Interviewer: The target is a DUF1476 domain-containing protein from Alphaproteobacteria.

Target sequence: MSVVATMNSKRATDEVRHANDELEHFYLEAKRNKKIANWAAKKLGLDKKEYFLELISADLTSAGPKPVIDRILNDFAKAGLEISEEKVWEKLREFESEILGEMLQAQAKQTKAEMKAKEKKDKKKKKK

Starting minibinder: VSEELREILRALRREYYYLYLKIKFLRKLLKDADTEKEREMIRELLRRARRMREAVKALYARVEAEAEAQ

Modelled complex:
């Protein structure tokens, strides 16, 4: 394997790892945004699906939760709801924590399955 | 290639990938949409996301060319 081929392989591996991290972040954000949209839509008396689509519009950037929070606060103000920015951030953090816990549990379950599969493979190799 | 240009290229690559994921997610929502109003909303979101992604791709290419000239 040439030096150039080795360097290209390392770069490709790093890019795949980075892309997987961004995928997990996307899932966290998407699930969090759906939960906060449902909560806000209920307060506003709006259709949950349509409101979620309006919040996706606010979050087309790769930036964090600020565009979504700002849209919700603006809609609350227009509706005459006295729900503070602090309360909206609190709900967002509650939803995010809930989802992160679910993701960590799923990750731990996958790790245990991988360890069991490795143990089976290692037992087969000992036959020689 | 300067570290500043490398950081810019990394950020643009992340933005490109996030927009790719958003487009993919929106396609799923379009497929599962129940009403024509929902479909119209999702089609507009797709149009906007694709335009943003093309803009990011174009900027990435310009920055990449500048970095290679160094």
């Amino acid at each position: 394997m040439s030096v150039v081929a080795t360097m290209n392989s390392k770069r490709a591996t790093d890019e795949v790892r980075h892309a997987n991290d961004e995928l997990e972040h996307f899932y966290l954000e998407a699930k969090r945004n759906k939960k906060i949209a449902n909560w806000a839509a209920k307060k506003l008396g709006l259709d949950k699906k349509e409101y979620f689509l309006e919040l996706i519009s606010a979050d087309l950037t790769s930036a964090g939760p600020k565009p979504v929070i700002d849209r919700i606060l603006n809609d609350f103000a227009k509706a005459g709801l006295e729900i503070s920015e602090e309360k909206v951030w609190e709900k967002l953090r509650e939803f995010e924590s809930e989802i992160l816990g679910e993701m960590l549990q799923a990750q731990a379950k996958q790790t245990k399955a991988e360890m069991k599969a490795k143990e089976k493979k290692d037992k087969k190799k000992k036959k020689k | 290639v300067s570290e500043e240009l490398r950081e810019i290229l990394r950020a643009l690559r992340r933005e490109y990938y996030y927009l790719y994921l958003k487009i993919k997610f929106l396609r799923k929502l379009l497929k599962d949409a129940d009403t024509e109003k929902e479909r119209e909303m999702i089609r507009e979101l797709l149009r906007r996301a694709r335009r943003m992604r093309e803009a990011v791709k174009a900027l990435y290419a310009r920055v990449e060319a500048e970095a290679e000239a160094q």

Designer: All structures and binding effects here are computational predictions, with no experimental measurements behind them.

Interviewer: What does R48→Q do in the binder's second helix?

Designer: It is predicted to be neutral, so the starting design remains the baseline. Glutamine loses arginine's hydrogen bond to target S57 but still rests against L60, which binder A49 now touches too. That hydrogen bond seems dispensable.

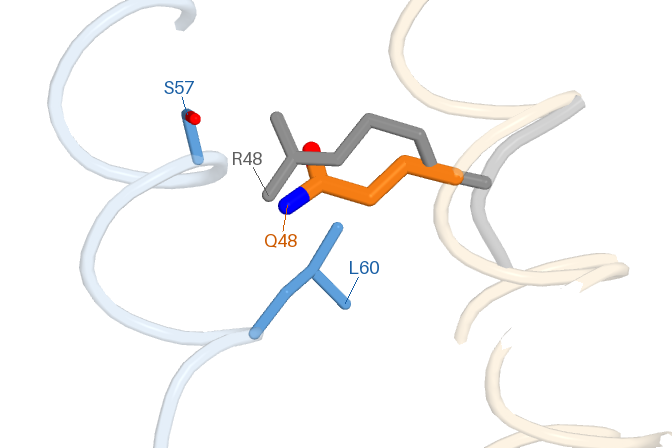
R48→Q beside target S57 and L60, with the old side chain gray, the new one orange and target residues blue. In every panel, a dashed line is a polar contact in that particular model; the text counts only contacts that most of the models share.

Interviewer: And R48→Q together with E38→I and M41→R, on the same helix?

Designer: The modelled interface improves, and all three enter the baseline. Binder E38 sat near the target's like-charged D47; isoleucine removes that charge and keeps contact with K49. M41 lay against target E50, L53 and E54, while arginine keeps L53 and forms a salt bridge with E54. Q48 behaves as before. Better charge matching on this acidic patch is a plausible reason, though the effects of 38 and 41 cannot be separated.

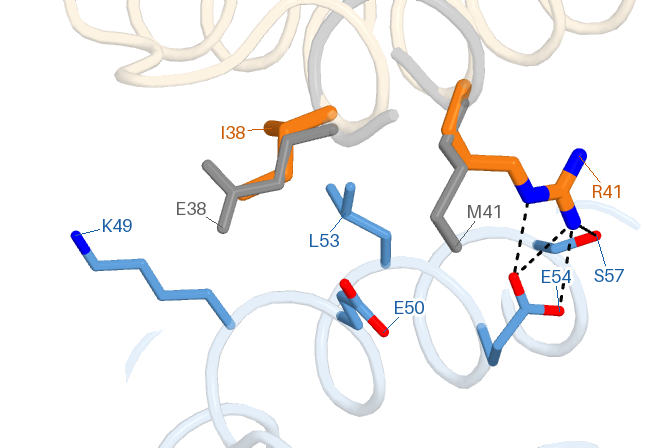
M41→R and E38→I with target K49, E50, L53, E54 and S57.

Interviewer: What about R14→L and L26→Y in the first helix, plus D34→G in the loop?

Designer: This candidate is predicted to bind far worse, with no reliable placement on the target. In the baseline, R14 only grazes target E22, L26 meets I56, and D34 pairs with K49. Glycine gives up that charge pair and loosens the loop, and tyrosine may crowd I56, but no single mutation can be blamed.

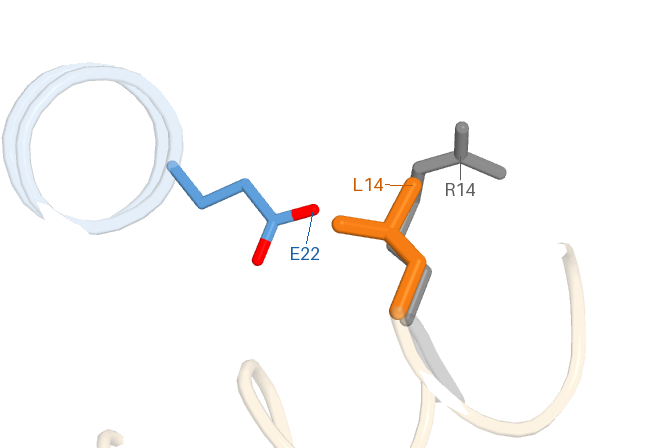
R14→L overlaid on the baseline pose, near target E22.

Interviewer: How does I42→F fare in the second helix?

Designer: It is far inferior by the score. Isoleucine sits against target L53, whereas the phenylalanine version has no dependable binding position. Both are hydrophobic, so I infer that the space suits a branched side chain better than a large, rigid ring.

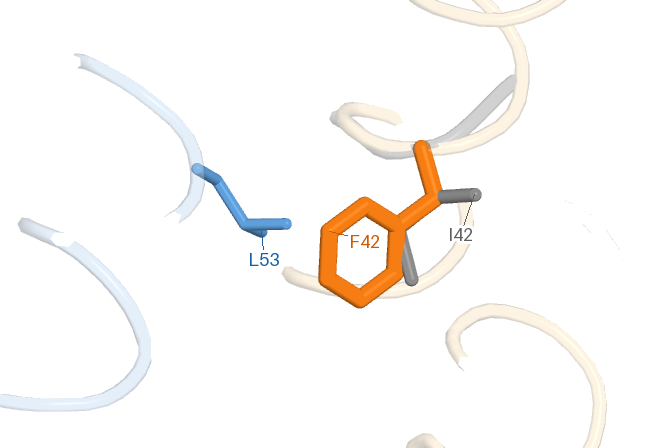
I42→F overlaid on the baseline pose, beside target L53.

Interviewer: And K37→M, near the start of that helix?

Designer: The modelled interface deteriorates sharply, leaving the docking uncertain. Lysine both lies along target E50 and forms a salt bridge with it. Methionine has a similar reach but no charge, which suggests that the charge pairing matters here.

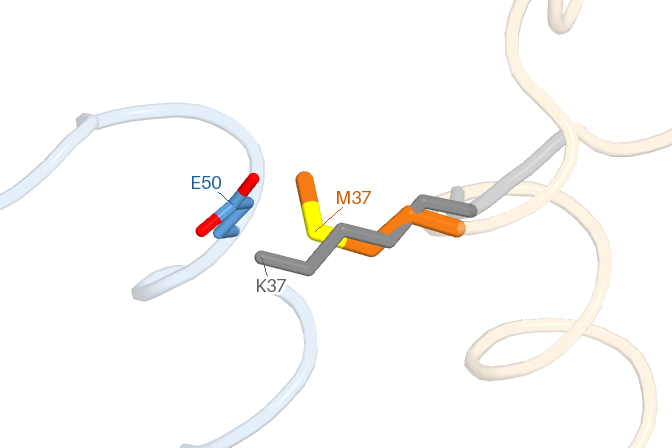
K37→M overlaid on the baseline pose, beside target E50.

Interviewer: What happens with L26→E, L29→I and Q48→M?

Designer: Together they are predicted to be strongly deleterious, and no convincing complex emerges. Binder L26 covered target I56, L29 skimmed F52, L53 and I56, and Q48 touched L60. A negative charge against hydrophobic I56 could be costly, although the other mutations may contribute.

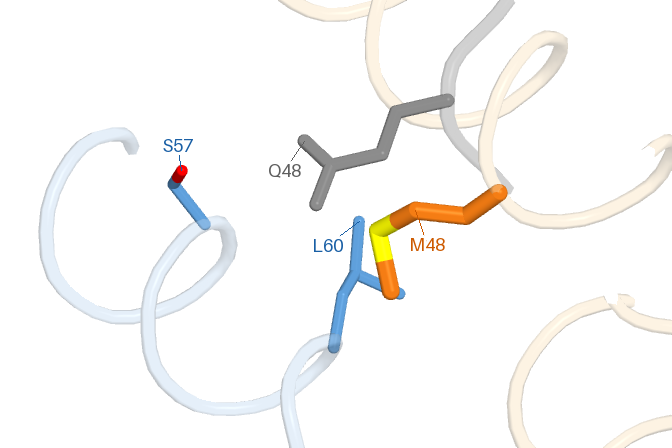
Q48→M overlaid on the baseline pose, with target S57 and L60.

Interviewer: What does Y18→R do in the first helix?

Designer: It is predicted to be beneficial and joins the baseline. Tyrosine leaned on target E22. Arginine instead hydrogen-bonds to the backbone of D59 and L60 and touches the loop residues S62 and A63. Backbone carbonyls at a helix's end are often free to accept hydrogen bonds, which probably suits its long, positive side chain. Binder K22 also gains a salt bridge with target E29.

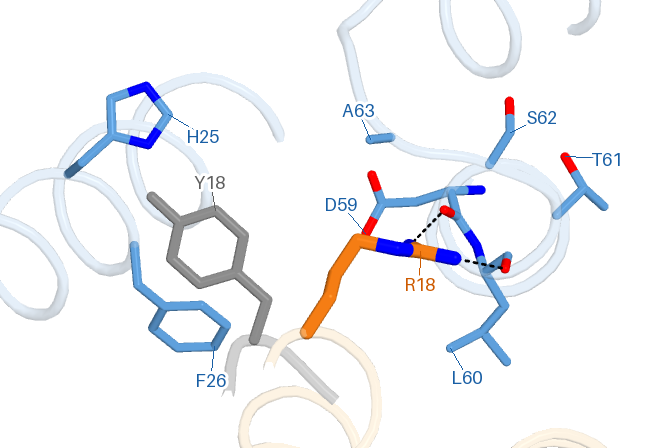
Y18→R with target F26, D59, L60, S62 and A63.

Interviewer: And L29→W, further along that helix?

Designer: That candidate is predicted to bind worse, so leucine stays. Tryptophan turns glancing contact with target F52, L53 and I56 into fuller packing, and binder Y17 picks up target A19. However, binder F25 loses target A30. The bulky ring may shift its neighbours, offsetting what it adds.

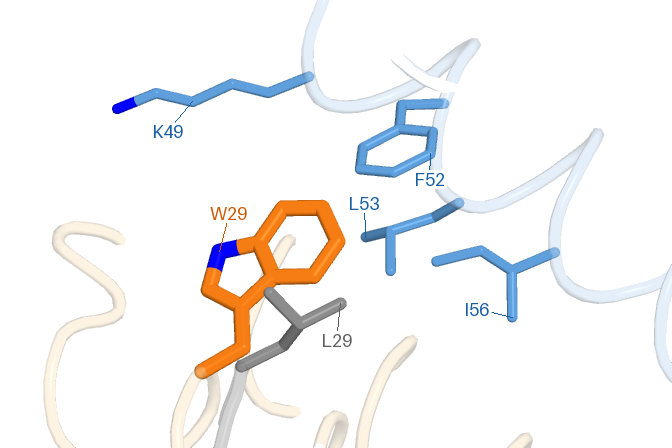
L29→W with target K49, F52, L53 and I56.

Interviewer: How about M52→A in the second helix?

Designer: The score is essentially unchanged, and the baseline keeps methionine. M52 touched target L60, while alanine makes no consistent contact. Binder Q48 gains hydrogen bonds to target S57, including its backbone, and I38 loses K49. Either these changes balance or M52 contributes little.

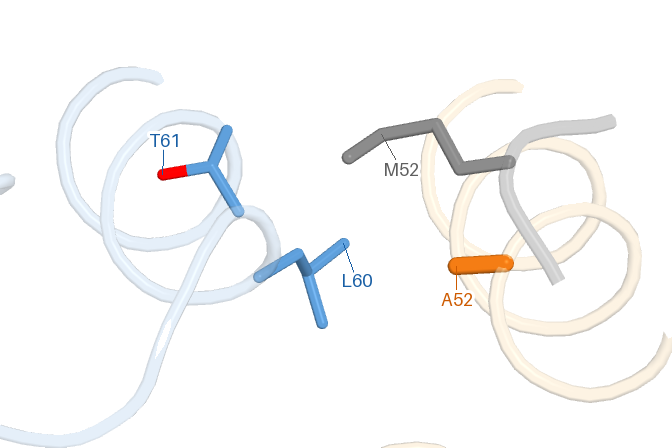
M52→A beside target L60 and T61.

Interviewer: What comes of L45→W, in the middle of that helix?

Designer: Predicted binding is much worse, and the binder cannot be placed with confidence. Leucine nestles among target L53, I56 and S57. That site may simply have no room for tryptophan's double ring.

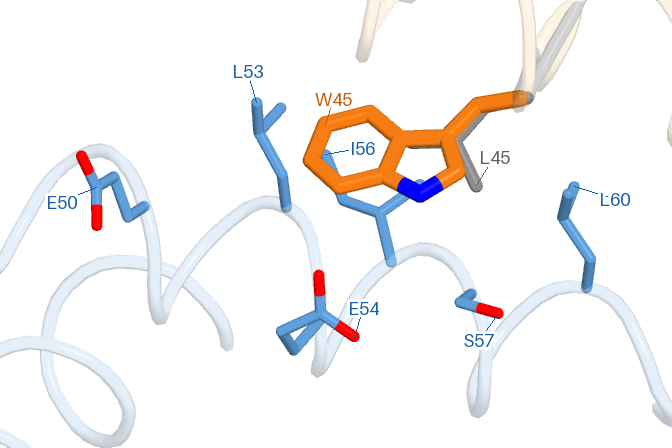
L45→W overlaid on the baseline pose, among target L53, I56, S57 and L60.

Interviewer: Take R18→S, L21→T and F25→H together, all in the first helix.

Designer: The modelled interface deteriorates severely, with no trustworthy arrangement left. Serine is too short to span arginine's distance to the backbone of target D59 and L60. Binder L21 and F25 both covered target F26, with F25 also meeting A30 and F52. More polar replacements probably suit that hydrophobic patch poorly, but their individual costs are unknown.

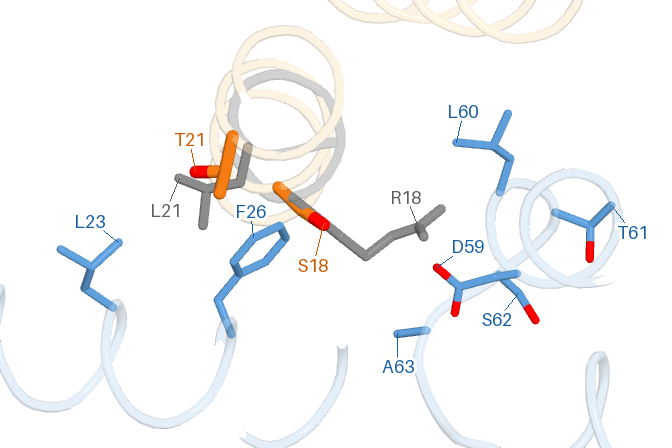
R18→S and L21→T overlaid on the baseline pose, with target F26, D59, L60, S62 and A63.

Interviewer: What about Y17→V, R18→Y and L21→A?

Designer: The combination is far inferior by the score. Position 17 moves from target E22 to L23. Tyrosine 18 returns to E22 and F26, giving up arginine's backbone hydrogen bonds, while alanine 21 still touches F26. Binder K22 loses its E29 salt bridge and gains a hydrogen bond to the D59 backbone, and L45 loses target I56. Undoing the arginine likely explains part of the drop, and the smaller side chains may add to it.

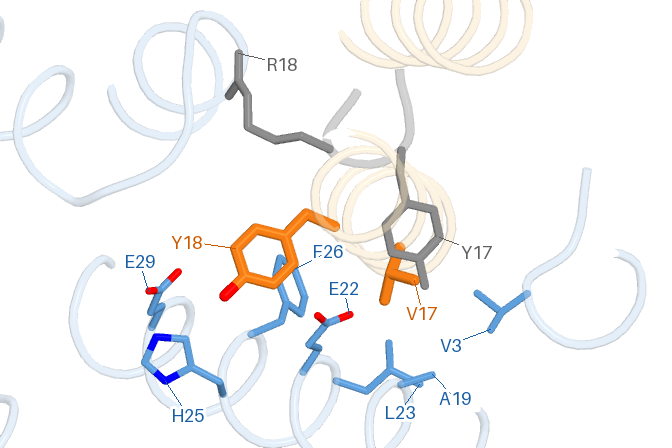
R18→Y and Y17→V with target A19, E22, L23, F26 and E29.

Interviewer: And R18→Y with K22→Y and L45→A?

Designer: These are predicted to be highly deleterious, and the binding position becomes unclear. Besides R18's hydrogen bonds, they remove K22's salt bridges to target E29 and D59; that lysine also lay against F26 and L60. Alanine would fill less of L45's space among L53, I56 and S57. Any of these losses could matter.

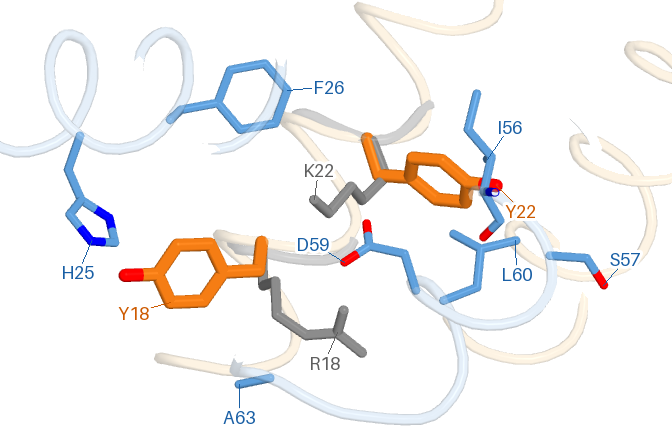
R18→Y and K22→Y overlaid on the baseline pose, with target F26, D59, L60 and A63.

Interviewer: How do L21→Q, R41→L and A49→I turn out?

Designer: This candidate is predicted to bind far worse and yields no credible docking. Glutamine brings a polar group to where L21 met target F26. Leucine at 41 might still touch L53 but cannot form a salt bridge with E54. Isoleucine adds bulk where A49 met L60. The prediction doesn't distinguish among these possible causes.

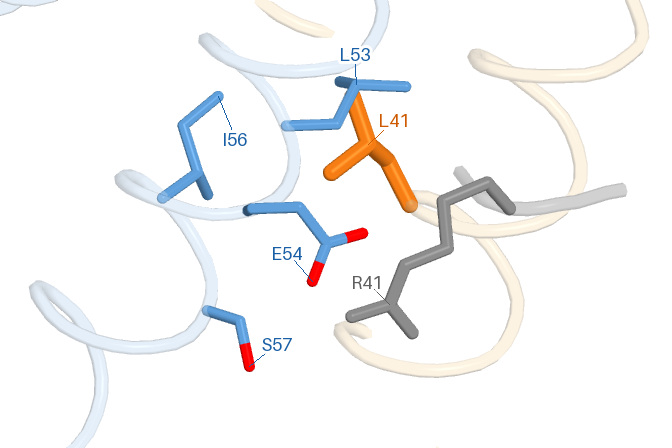
R41→L overlaid on the baseline pose, with target L53, E54, I56 and S57.

Interviewer: What does Y17→F do by itself?

Designer: It is predicted to be neutral, and tyrosine is retained. Either ring rests on target E22, so the hydroxyl appears to add little.

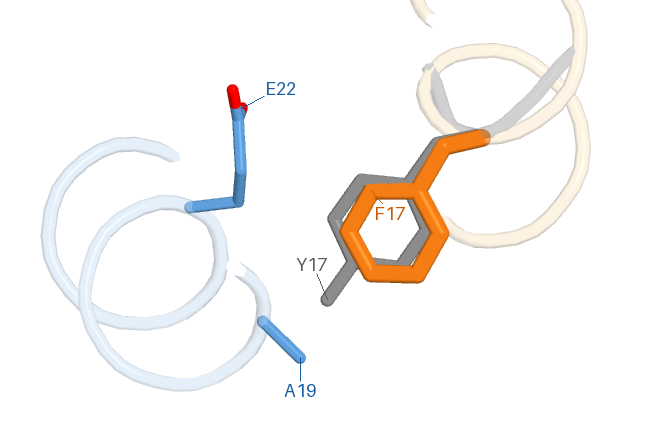
Y17→F near target A19 and E22, with the baseline binder overlaid on the candidate's pose.

Interviewer: And Y17→I with F25→L and K37→Y?

Designer: The modelled interface deteriorates greatly. Isoleucine 17 loses target E22 and finds no lasting partner. Leucine 25 keeps F26 but loses A30 and F52. Tyrosine 37 touches E50 without the salt bridge. Binder I38 also comes away from target K49 and E50, and R41 from L53. Contact thins along both helices, so I can't single out one mutation.

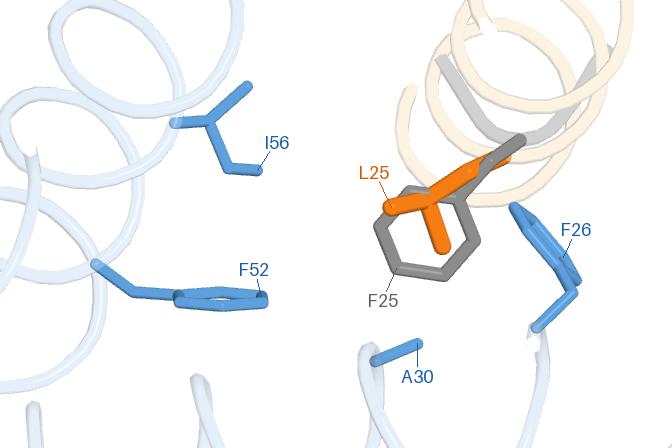
F25→L with target F26, A30, F52 and I56.

Interviewer: How does F25→Y compare with the baseline?

Designer: It is about equal by the score, so phenylalanine remains. Tyrosine keeps the same contacts with target F26, A30 and F52. The shared ring seems to do the work, and the hydroxyl is tolerated.

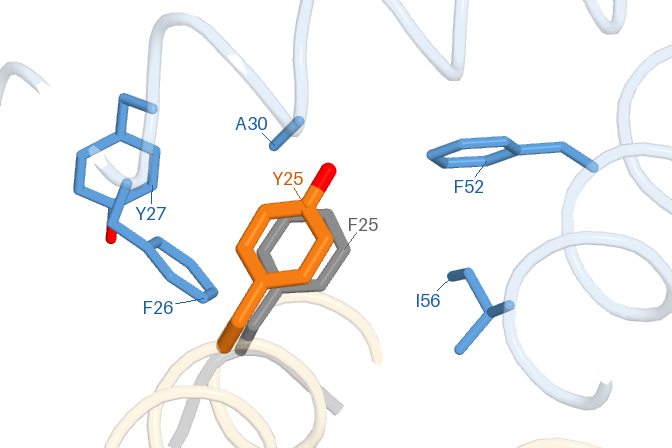
F25→Y with target F26, Y27, A30, F52 and I56.

Interviewer: Which design is best overall?

Designer: The one carrying Y18→R, E38→I, M41→R and R48→Q. It is predicted to bind far better than the starting design, with a confidently modelled interface.

Its sequence is: VSEELREILRALRREYYRLYLKIKFLRKLLKDADTEKIRERIRELLRQARRMREAVKALYARVEAEAEAQ

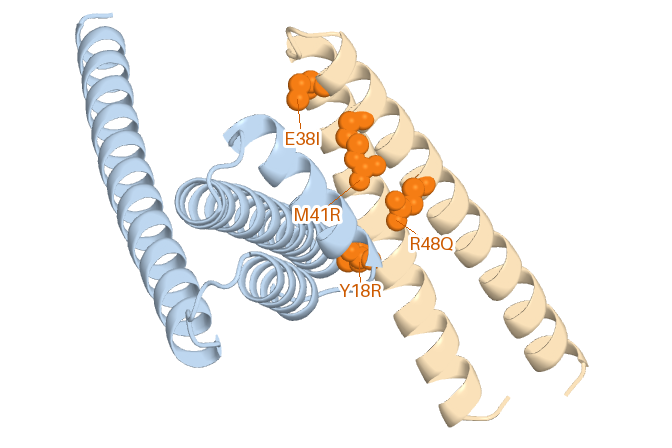
The final complex, with the target pale blue, the binder pale orange and side chains that differ from the start as orange spheres.

Interviewer: What does this target want from a binder?

Designer: The predictions favor a closely fitted hydrophobic centre bordered by complementary charges. In the centre, they favor an aromatic ring at binder 25 against target F26, A30 and F52, with I42 and L45 against L53. L21 and L26 cover target F26 and I56, though they were only changed in combinations.

Around it, they favor arginine at binder 18, reaching the backbone of target D59 and L60, and lysine at 37, pairing with E50. The best design also pairs binder K22 with target E29 and D59, R41 with E54, and D34 with K49, and keeps 38 uncharged near D47, although none of these was varied alone. There is some freedom: phenylalanine or tyrosine at binder 17 and 25, arginine or glutamine at 48, and methionine or alanine at 52.

They argue against large rings at binder 29, 42 and 45 and against removing the positive charge at 18 or 37. Combinations that shrink the side chains covering target F26, or make them more polar, are also disfavored.